# Nanobody design against putative enoyl-CoA hydratase 1 from Shimia

Target sequence: MISRILKLEDGVGCEFGLSKWVQIEPSMITAFAQATGEQPESSAPDVAPSFLTLSLLSQMIADAVPRTEAESTGINYGFDRVRFVTPVIAGAEIRGRFTLAKYAEPQPGVIETQWNVTVEIKDEEKPALVAQWKNLRFEKDTATLAQAS

Starting nanobody, numbered sequentially rather than by an antibody scheme: QVQLVESGGGLVQPGGSLRLSCAASGFTLSTYAMGWFRQDPGKEREFVAALNPFGGKAAYADSVKGRFTISRDNAKNTLYLQMNNPKPEDTAVYYCARATYNRWALYISDFGYWGQGTQVTVSS

Modelled complex:
Amino acid sequence: MISRILKLEDGVGCEFGLSKWVQIEPSMITAFAQATGEQPESSAPDVAPSFLTLSLLSQMIADAVPRTEAESTGINYGFDRVRFVTPVIAGAEIRGRFTLAKYAEPQPGVIETQWNVTVEIKDEEKPALVAQWKNLRFEKDTATLAQAS
Amino acid sequence: QVQLVESGGGLVQPGGSLRLSCAASGFTLSTYAMGWFRQDPGKEREFVAALNPFGGKAAYADSVKGRFTISRDNAKNTLYLQMNNPKPEDTAVYYCARATYNRWALYISDFGYWGQGTQVTVSS
Repeated sequence: MISRILKLEDGVGCEFGLSKWVQIEPSMITAFAQATGEQPESSAPDVAPSFLTLSLLSQMIADAVPRTEAESTGINYGFDRVRFVTPVIAGAEIRGRFTLAKYAEPQPGVIETQWNVTVEIKDEEKPALVAQWKNLRFEKDTATLAQAS
Repeated sequence: QVQLVESGGGLVQPGGSLRLSCAASGFTLSTYAMGWFRQDPGKEREFVAALNPFGGKAAYADSVKGRFTISRDNAKNTLYLQMNNPKPEDTAVYYCARATYNRWALYISDFGYWGQGTQVTVSS
């Protein structure tokens, strides 16, 4: 039995937490461009690609949302909405703010969550992006069933 | 430095009441999940009650619902556990705990800071 103190669904509508600050380094921009085959605009070489900022949500959610003690698999299941609001410049610090918007259990032990995510830019009022992000996770007993199937 | 100091434990008769306090220092109490846990010798720590940050609601173990109430006084940076109608099976060492990170806690493993504990004994 997992040592659970609260059910995740009891937090619908609530802010769960903030990620650590992530500083956008020029080397991250270069590595992302190399990995994706994109060339930065020559007139704006310090601007982080918007998909780089979006890709960091995987790191941010691990900071901001507690993981199960009994190990569950979190799977990126897609987005209902993403809006890029403010360009992020190299050297800037960004973090994710996570609110649980929806919870469902479409099958026993298979949990679908939707997060309202705001990626904030340190010392700026407008965010880098806002998103409605869907994840699947499996409780430990369900993870055993999923592996068996 | 994070410190949690429990007080208010002692002997109580069944059906009576007792209030535990946890004085917190080194952090702002309202920005972390806070909890009360209890432990009998030789057993694992058991969840009693928790209060999540960011407008979160209190949660209670089924065994204490309706009898115990968790609350906090932000001005005094103090967490409380009001124990009404205690039963002999509530006898334990009670621990105050703070979550490791500035976020909601869902599991006992989310709590990384613990007080020294205070003994509560419910006479039969």

All structures and effects here were predicted, and none came from binding measurements.

## 1. R103I/W104F

In the binder's CDR3, R103 hydrogen-bonded to the backbone of target A62 and D63. W104 lay against target L6, G11, C14 and F16 and hydrogen-bonded to the E15 and F16 backbone. With R103I/W104F, predicted binding suffered badly. No reliable pose emerged, perhaps because isoleucine lacks arginine's hydrogen-bond donors and phenylalanine covers less surface than tryptophan.

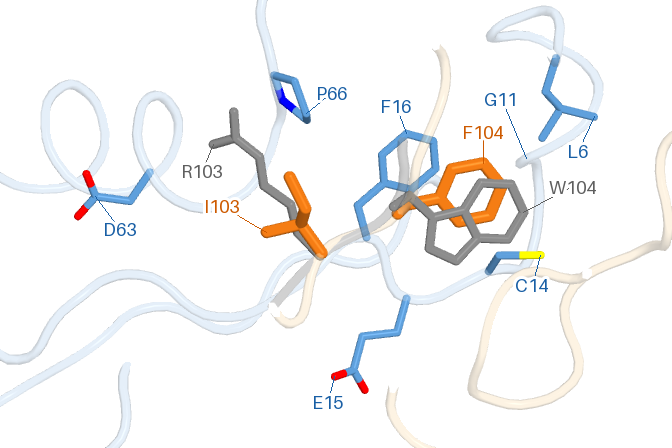
R103I/W104F near target L6, F16 and D63, with old side chains gray, new ones orange and target residues blue. Each close-up shows one of several predicted models, with close polar atoms joined by dashes; the text follows the consensus of the predictions, so the two can differ.

## 2. Y107R/S109G

CDR3 residue Y107 rested on target I2, S3, R4, T68 and E69, while S109 had no lasting contact. The variant was expected to bind far more weakly than the working design. Its placement was uncertain; losing the ring or loosening the loop with glycine could have been responsible.

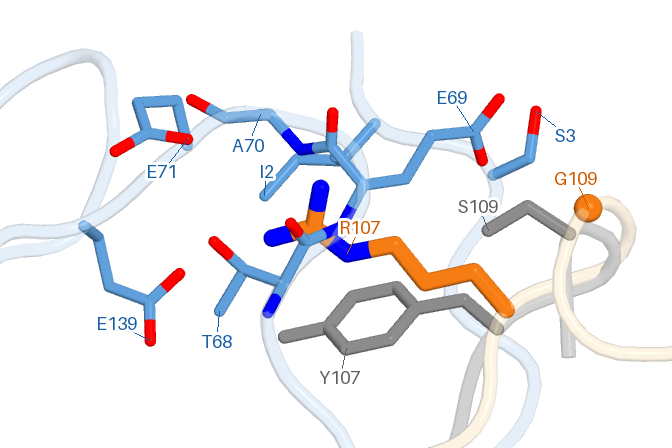
Y107R/S109G overlaid on the earlier pose, near target I2, T68 and E69.

## 3. I108Y/D110K

In CDR3, I108 touched target S3 and shared a backbone hydrogen bond with it; D110 made no steady contact. The variant lost much of its predicted affinity. It had no dependable pose, possibly because of tyrosine's bulk or the charge reversal.

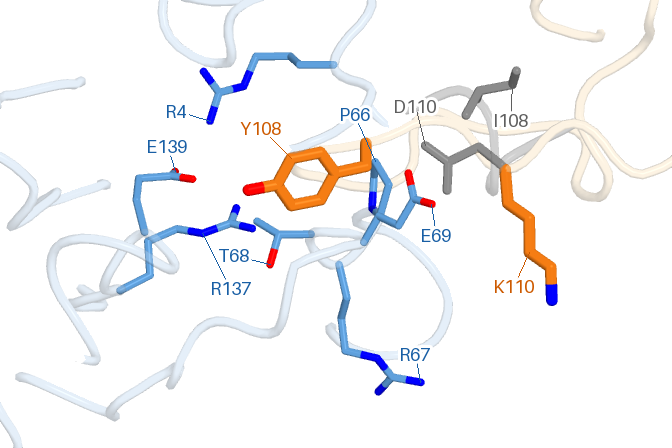
I108Y/D110K overlaid on the earlier pose, near target R4, P66 and R67.

## 4. R103V/F111W

Besides its hydrogen bonds, binder R103 lay along target A64, V65 and P66. F111, also in CDR3, touched target I5. Given R103V/F111W, the model expected greatly diminished binding. The pose was unresolved. Valine lacks arginine's reach, and tryptophan may have crowded I5.

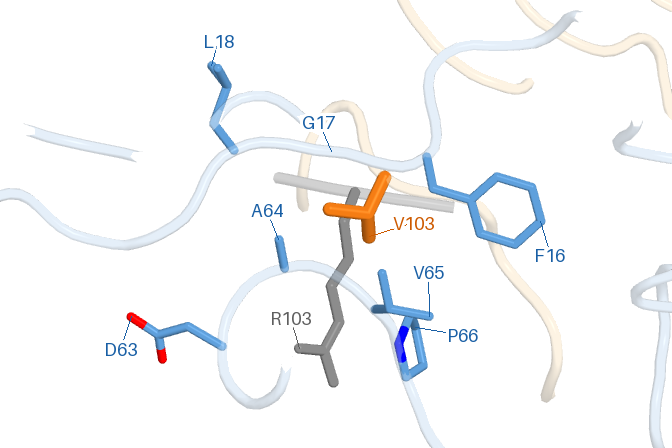
R103V near target D63, A64 and P66.

## 5. F54Y/L106V

F54 in CDR2 covered target E15, F16 and G17. L106 in CDR3 contacted target L6, L8 and P66 and paired its backbone with I5 and L6. Modelled binding suffered severely, with no trustworthy pose. Valine may have been too short for that hydrophobic patch, though tyrosine's added hydroxyl could also have mattered.

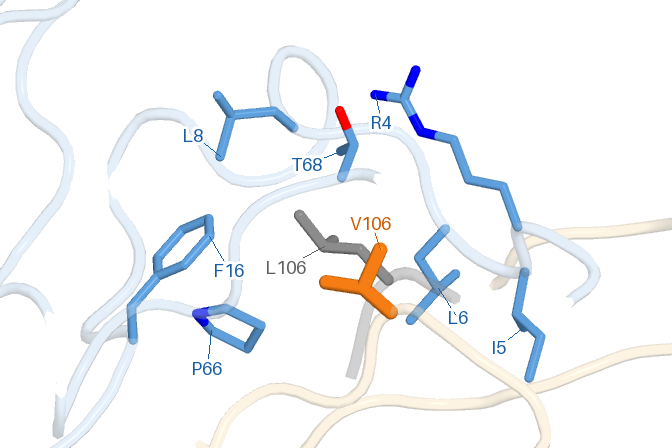
L106V near target L6, L8 and P66.

## 6. Y107R/S109N

Binder Y107 bridged the target's N-terminal loop and T68, and S109 had no regular partner. Predictions put this variant far below the working design, without a settled pose. Avoiding glycine did not rescue Y107R, which cast suspicion on the arginine, although it was never tested alone.

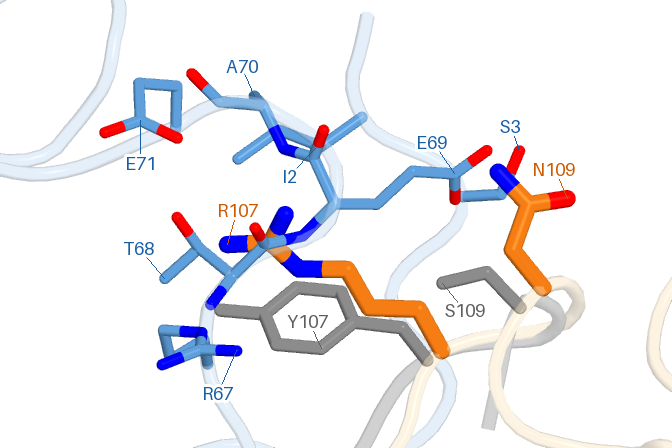
Y107R/S109N overlaid on the earlier pose, near target I2, T68 and E69.

## 7. R103Q/L106F

Binder R103 reached the target helix at A62 and D63, while L106 sat among target L6, L8 and P66. Computed affinity fell steeply, and no convincing complex formed. Glutamine is shorter than arginine and uncharged, and phenylalanine is bulkier than leucine; either difference might have spoiled the fit.

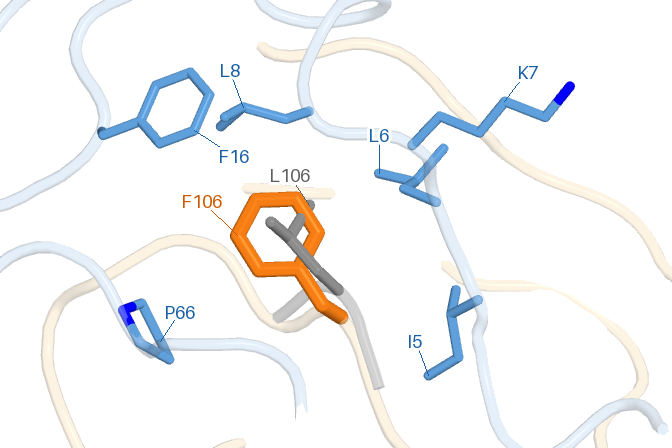
L106F near target L6, L8 and F16.

## 8. N102E/I108V

CDR3 residue N102 only grazed target G17 and L18, and I108 paired with target S3. The model expected improved binding, and this became the working design. E102 formed a backbone hydrogen bond with L18, V108 kept the S3 contacts, and binder K57 gained a hydrogen bond to the target D10 backbone. The extra pairing along the target strand plausibly helped, but neither change was isolated.

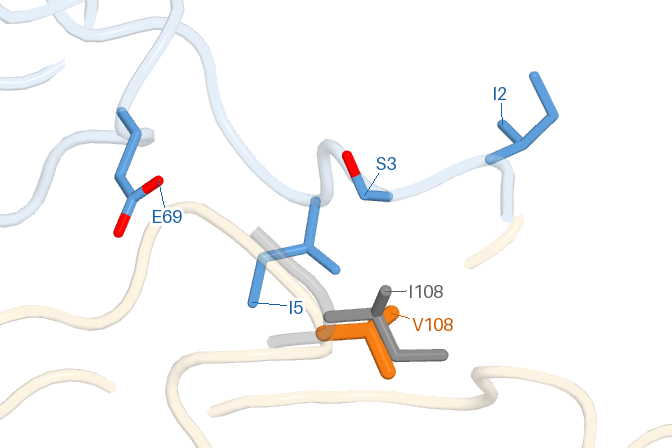
I108V near target S3 and I5.

## 9. Y101G

Y101 in CDR3 brushed target K20. With Y101G, predicted binding improved, and the change was kept. Glycine made no steady contact, but binder E102 now packed against target L18, while the K57 bond to target D10 and the R103 bond to target A62 disappeared. Removing the ring may have let the loop settle against the strand.

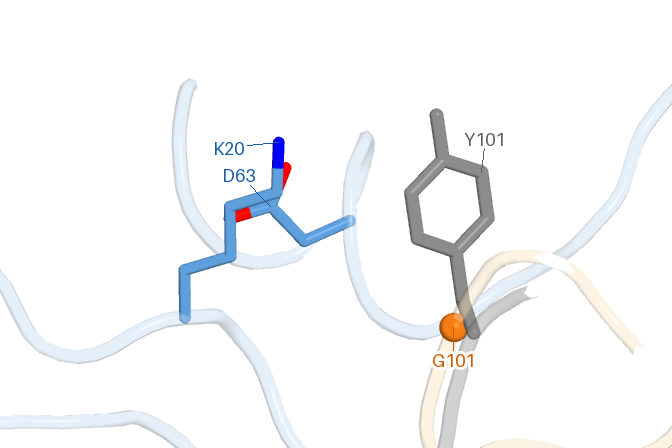
Y101G near target K20 and D63.

## 10. F54I/V108W

Binder F54 now spanned target E15 through L18, and V108 sat against target S3. The variant was expected to bind much more weakly than the working design and could not be placed reliably. Isoleucine offers the strand no flat ring, and tryptophan may have obstructed the pairing with S3.

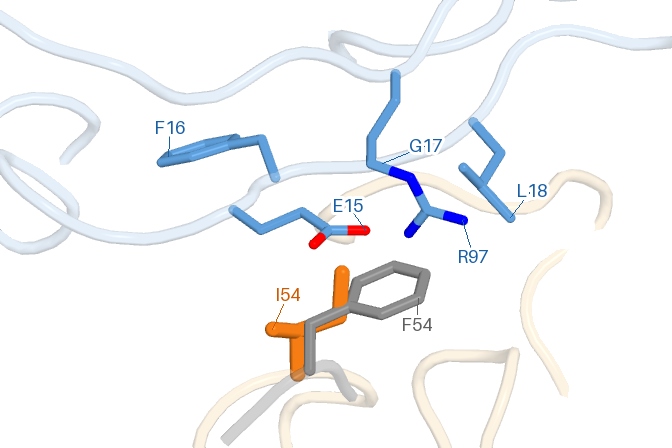
F54I overlaid on the earlier pose, near target E15 through L18.

## 11. P53I/V108H

P53 in CDR2 scarcely met target E15, while binder V108 held target S3. The variant lost considerable predicted affinity and had no clear pose. Replacing proline may have reshaped CDR2, or position 108 may again have suited a ring poorly.

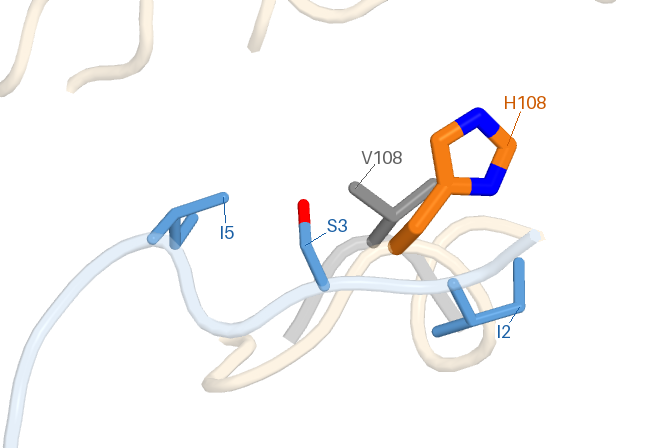
V108H overlaid on the earlier pose, near target S3 and I5.

## 12. P53R/A105R

Binder P53 lay at the edge of target E15, and A105 in CDR3 lightly touched target I5 and L6. The model expected sharply diminished binding and found no reliable arrangement. Such faint contacts explained little, though two long, charged side chains may not have fitted.

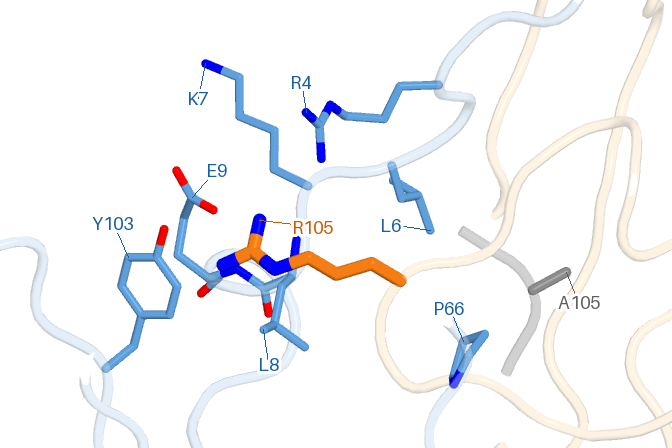
A105R overlaid on the earlier pose, near target R4, L6 and K7.

## 13. N52L/F54L

In CDR2, N52 skimmed target L6 and F54 covered target E15 through L18. Predicted binding suffered heavily, and the pose was indeterminate. The variant gave up both an aromatic face and a polar group that might have supported the loop.

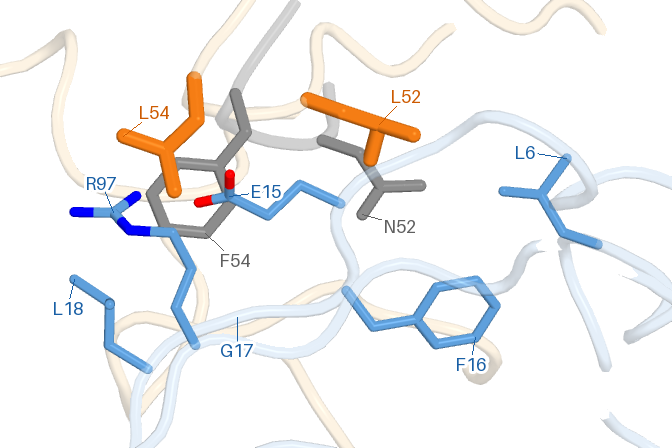
N52L/F54L near target L6, E15 and F16.

## 14. F54Y/K57N

Binder F54 lay on the target strand, and K57 in CDR2 made only slight contact with target L6 and D10. The variant was predicted to bind far more weakly than the working design. Y54 kept the strand contacts, and N57 hydrogen-bonded to the D10 backbone. However, binder E102 lost its packing on target L18, L106 lost target F16, and Y107 traded a hydrogen bond with target E71 for one with the E69 backbone. Poorer CDR3 seating may have outweighed the local gain.

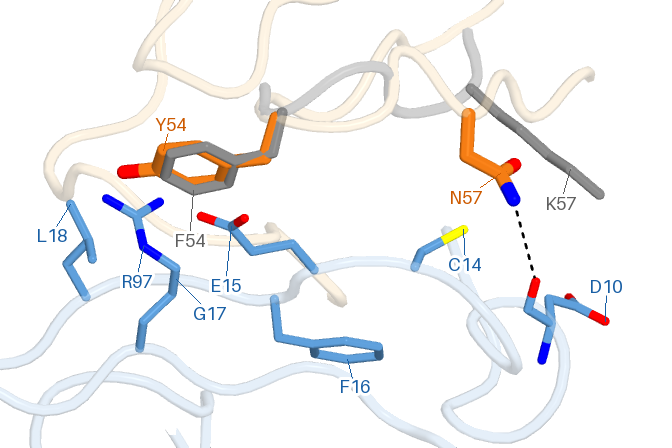
F54Y/K57N near target D10 and E15 through L18.

## 15. A50S/A99G

A50 in CDR2 just reached target I5, and A99 in CDR3 had no stable contact. The variant gained predicted affinity and became the working design. Neither new residue added a contact, but binder V108 now also packed on I5. A small adjustment of CDR3 was a possible cause, attributable only to the pair.

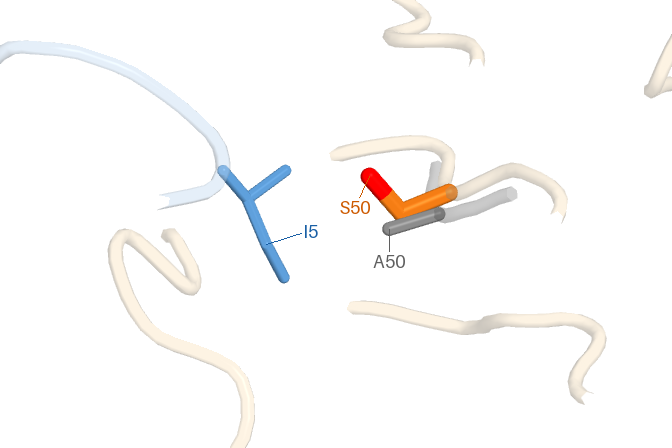
A50S near target I5.

## 16. P53R/W104R

Binder P53 was marginal to target E15, whereas W104 nestled among target L6, G11, C14 and F16. Given these changes, the model expected much poorer binding, with no credible pose. A charge probably suited that nonpolar site badly, but P53R had also appeared in a much weaker prediction.

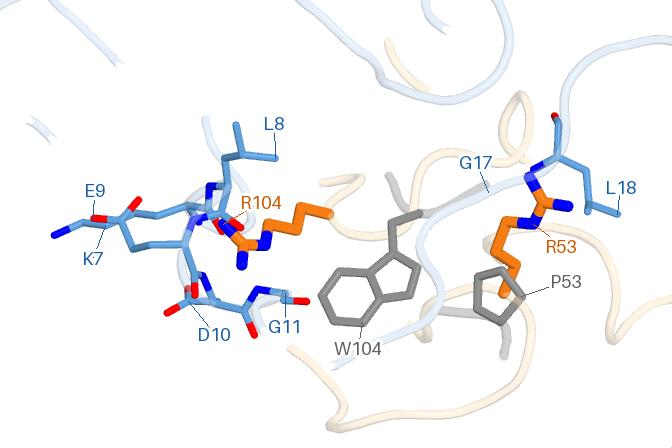
P53R/W104R overlaid on the earlier pose, near target L8, G11 and G17.

## 17. E102Q

Binder E102 packed on target L18 and shared a backbone hydrogen bond with it. Predicted binding was essentially unaffected, and the working design retained glutamate. Q102 made both contacts, suggesting that the negative charge was dispensable.

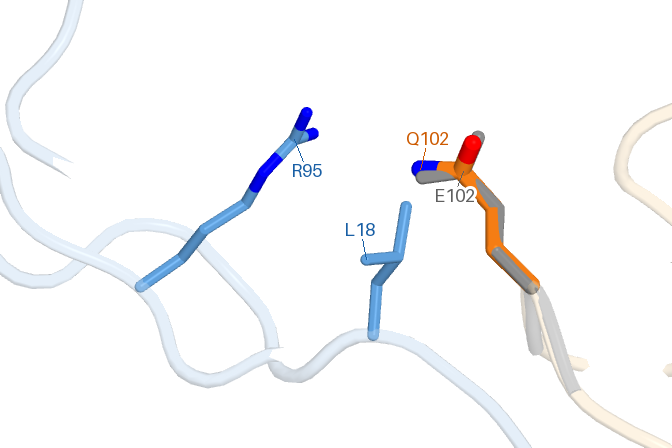
E102Q near target L18 and R95.

## 18. L106F

Binder L106 contacted target L6, L8, F16 and P66, with backbone bonds to I5 and L6. The variant was expected to bind far more weakly than the working design and was dropped. The pose shifted: F106 lost L8 and both backbone bonds, and binder W104 lost target L6 and its bond to E15. New contacts, including a salt bridge from binder K65 to target D10, did not compensate. The ring was probably too bulky to preserve the backbone pairing.

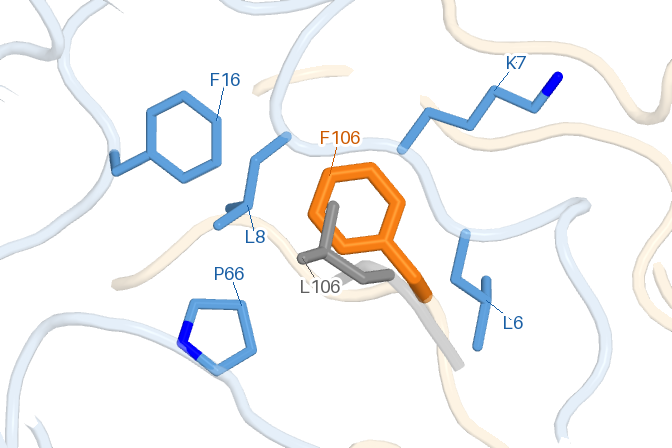
L106F near target L6, L8, F16 and P66.

## Final design

Variant 15 was the best overall, carrying A50S/A99G/Y101G/N102E/I108V. It had a confidently modelled interface and far better predicted binding than the start.

Final sequence: QVQLVESGGGLVQPGGSLRLSCAASGFTLSTYAMGWFRQDPGKEREFVASLNPFGGKAAYADSVKGRFTISRDNAKNTLYLQMNNPKPEDTAVYYCARGTGERWALYVSDFGYWGQGTQVTVSS

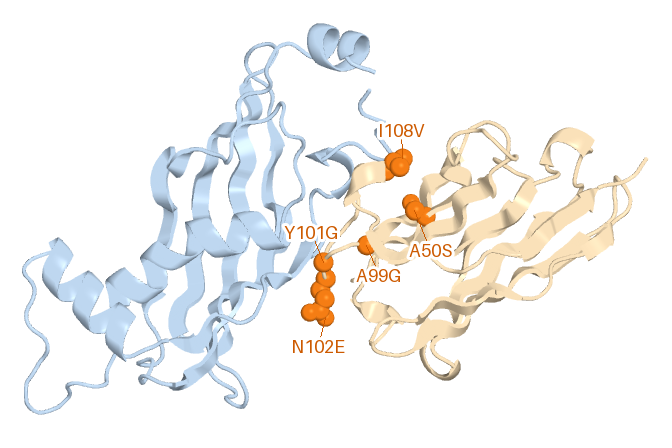
The final complex, with the target pale blue, the binder pale orange and changed side chains as orange spheres.

## What the target wants

The predictions favored a CDR3 that paired its backbone with two target segments: binder positions 106 and 108 with S3, I5 and L6, and positions 102 and 104 with F16 and L18. Leucine suited the hydrophobic site at 106, a compact aliphatic residue suited 108, and glutamate or glutamine served at 102. The best models also kept binder W104 against target L6 and F16, R103 at the D63 backbone, Y107 between I2 and T68, F54 on the strand, and F47 and F111 on I5.

The predicted gains came from changes to peripheral residues or a conservative trim, including glycine at binder position 101. The clearest change to avoid was phenylalanine at 106. The predictions also disfavored rings at 108 and replacing binder P53, F54, R103, W104 or Y107, although that evidence came only from paired changes.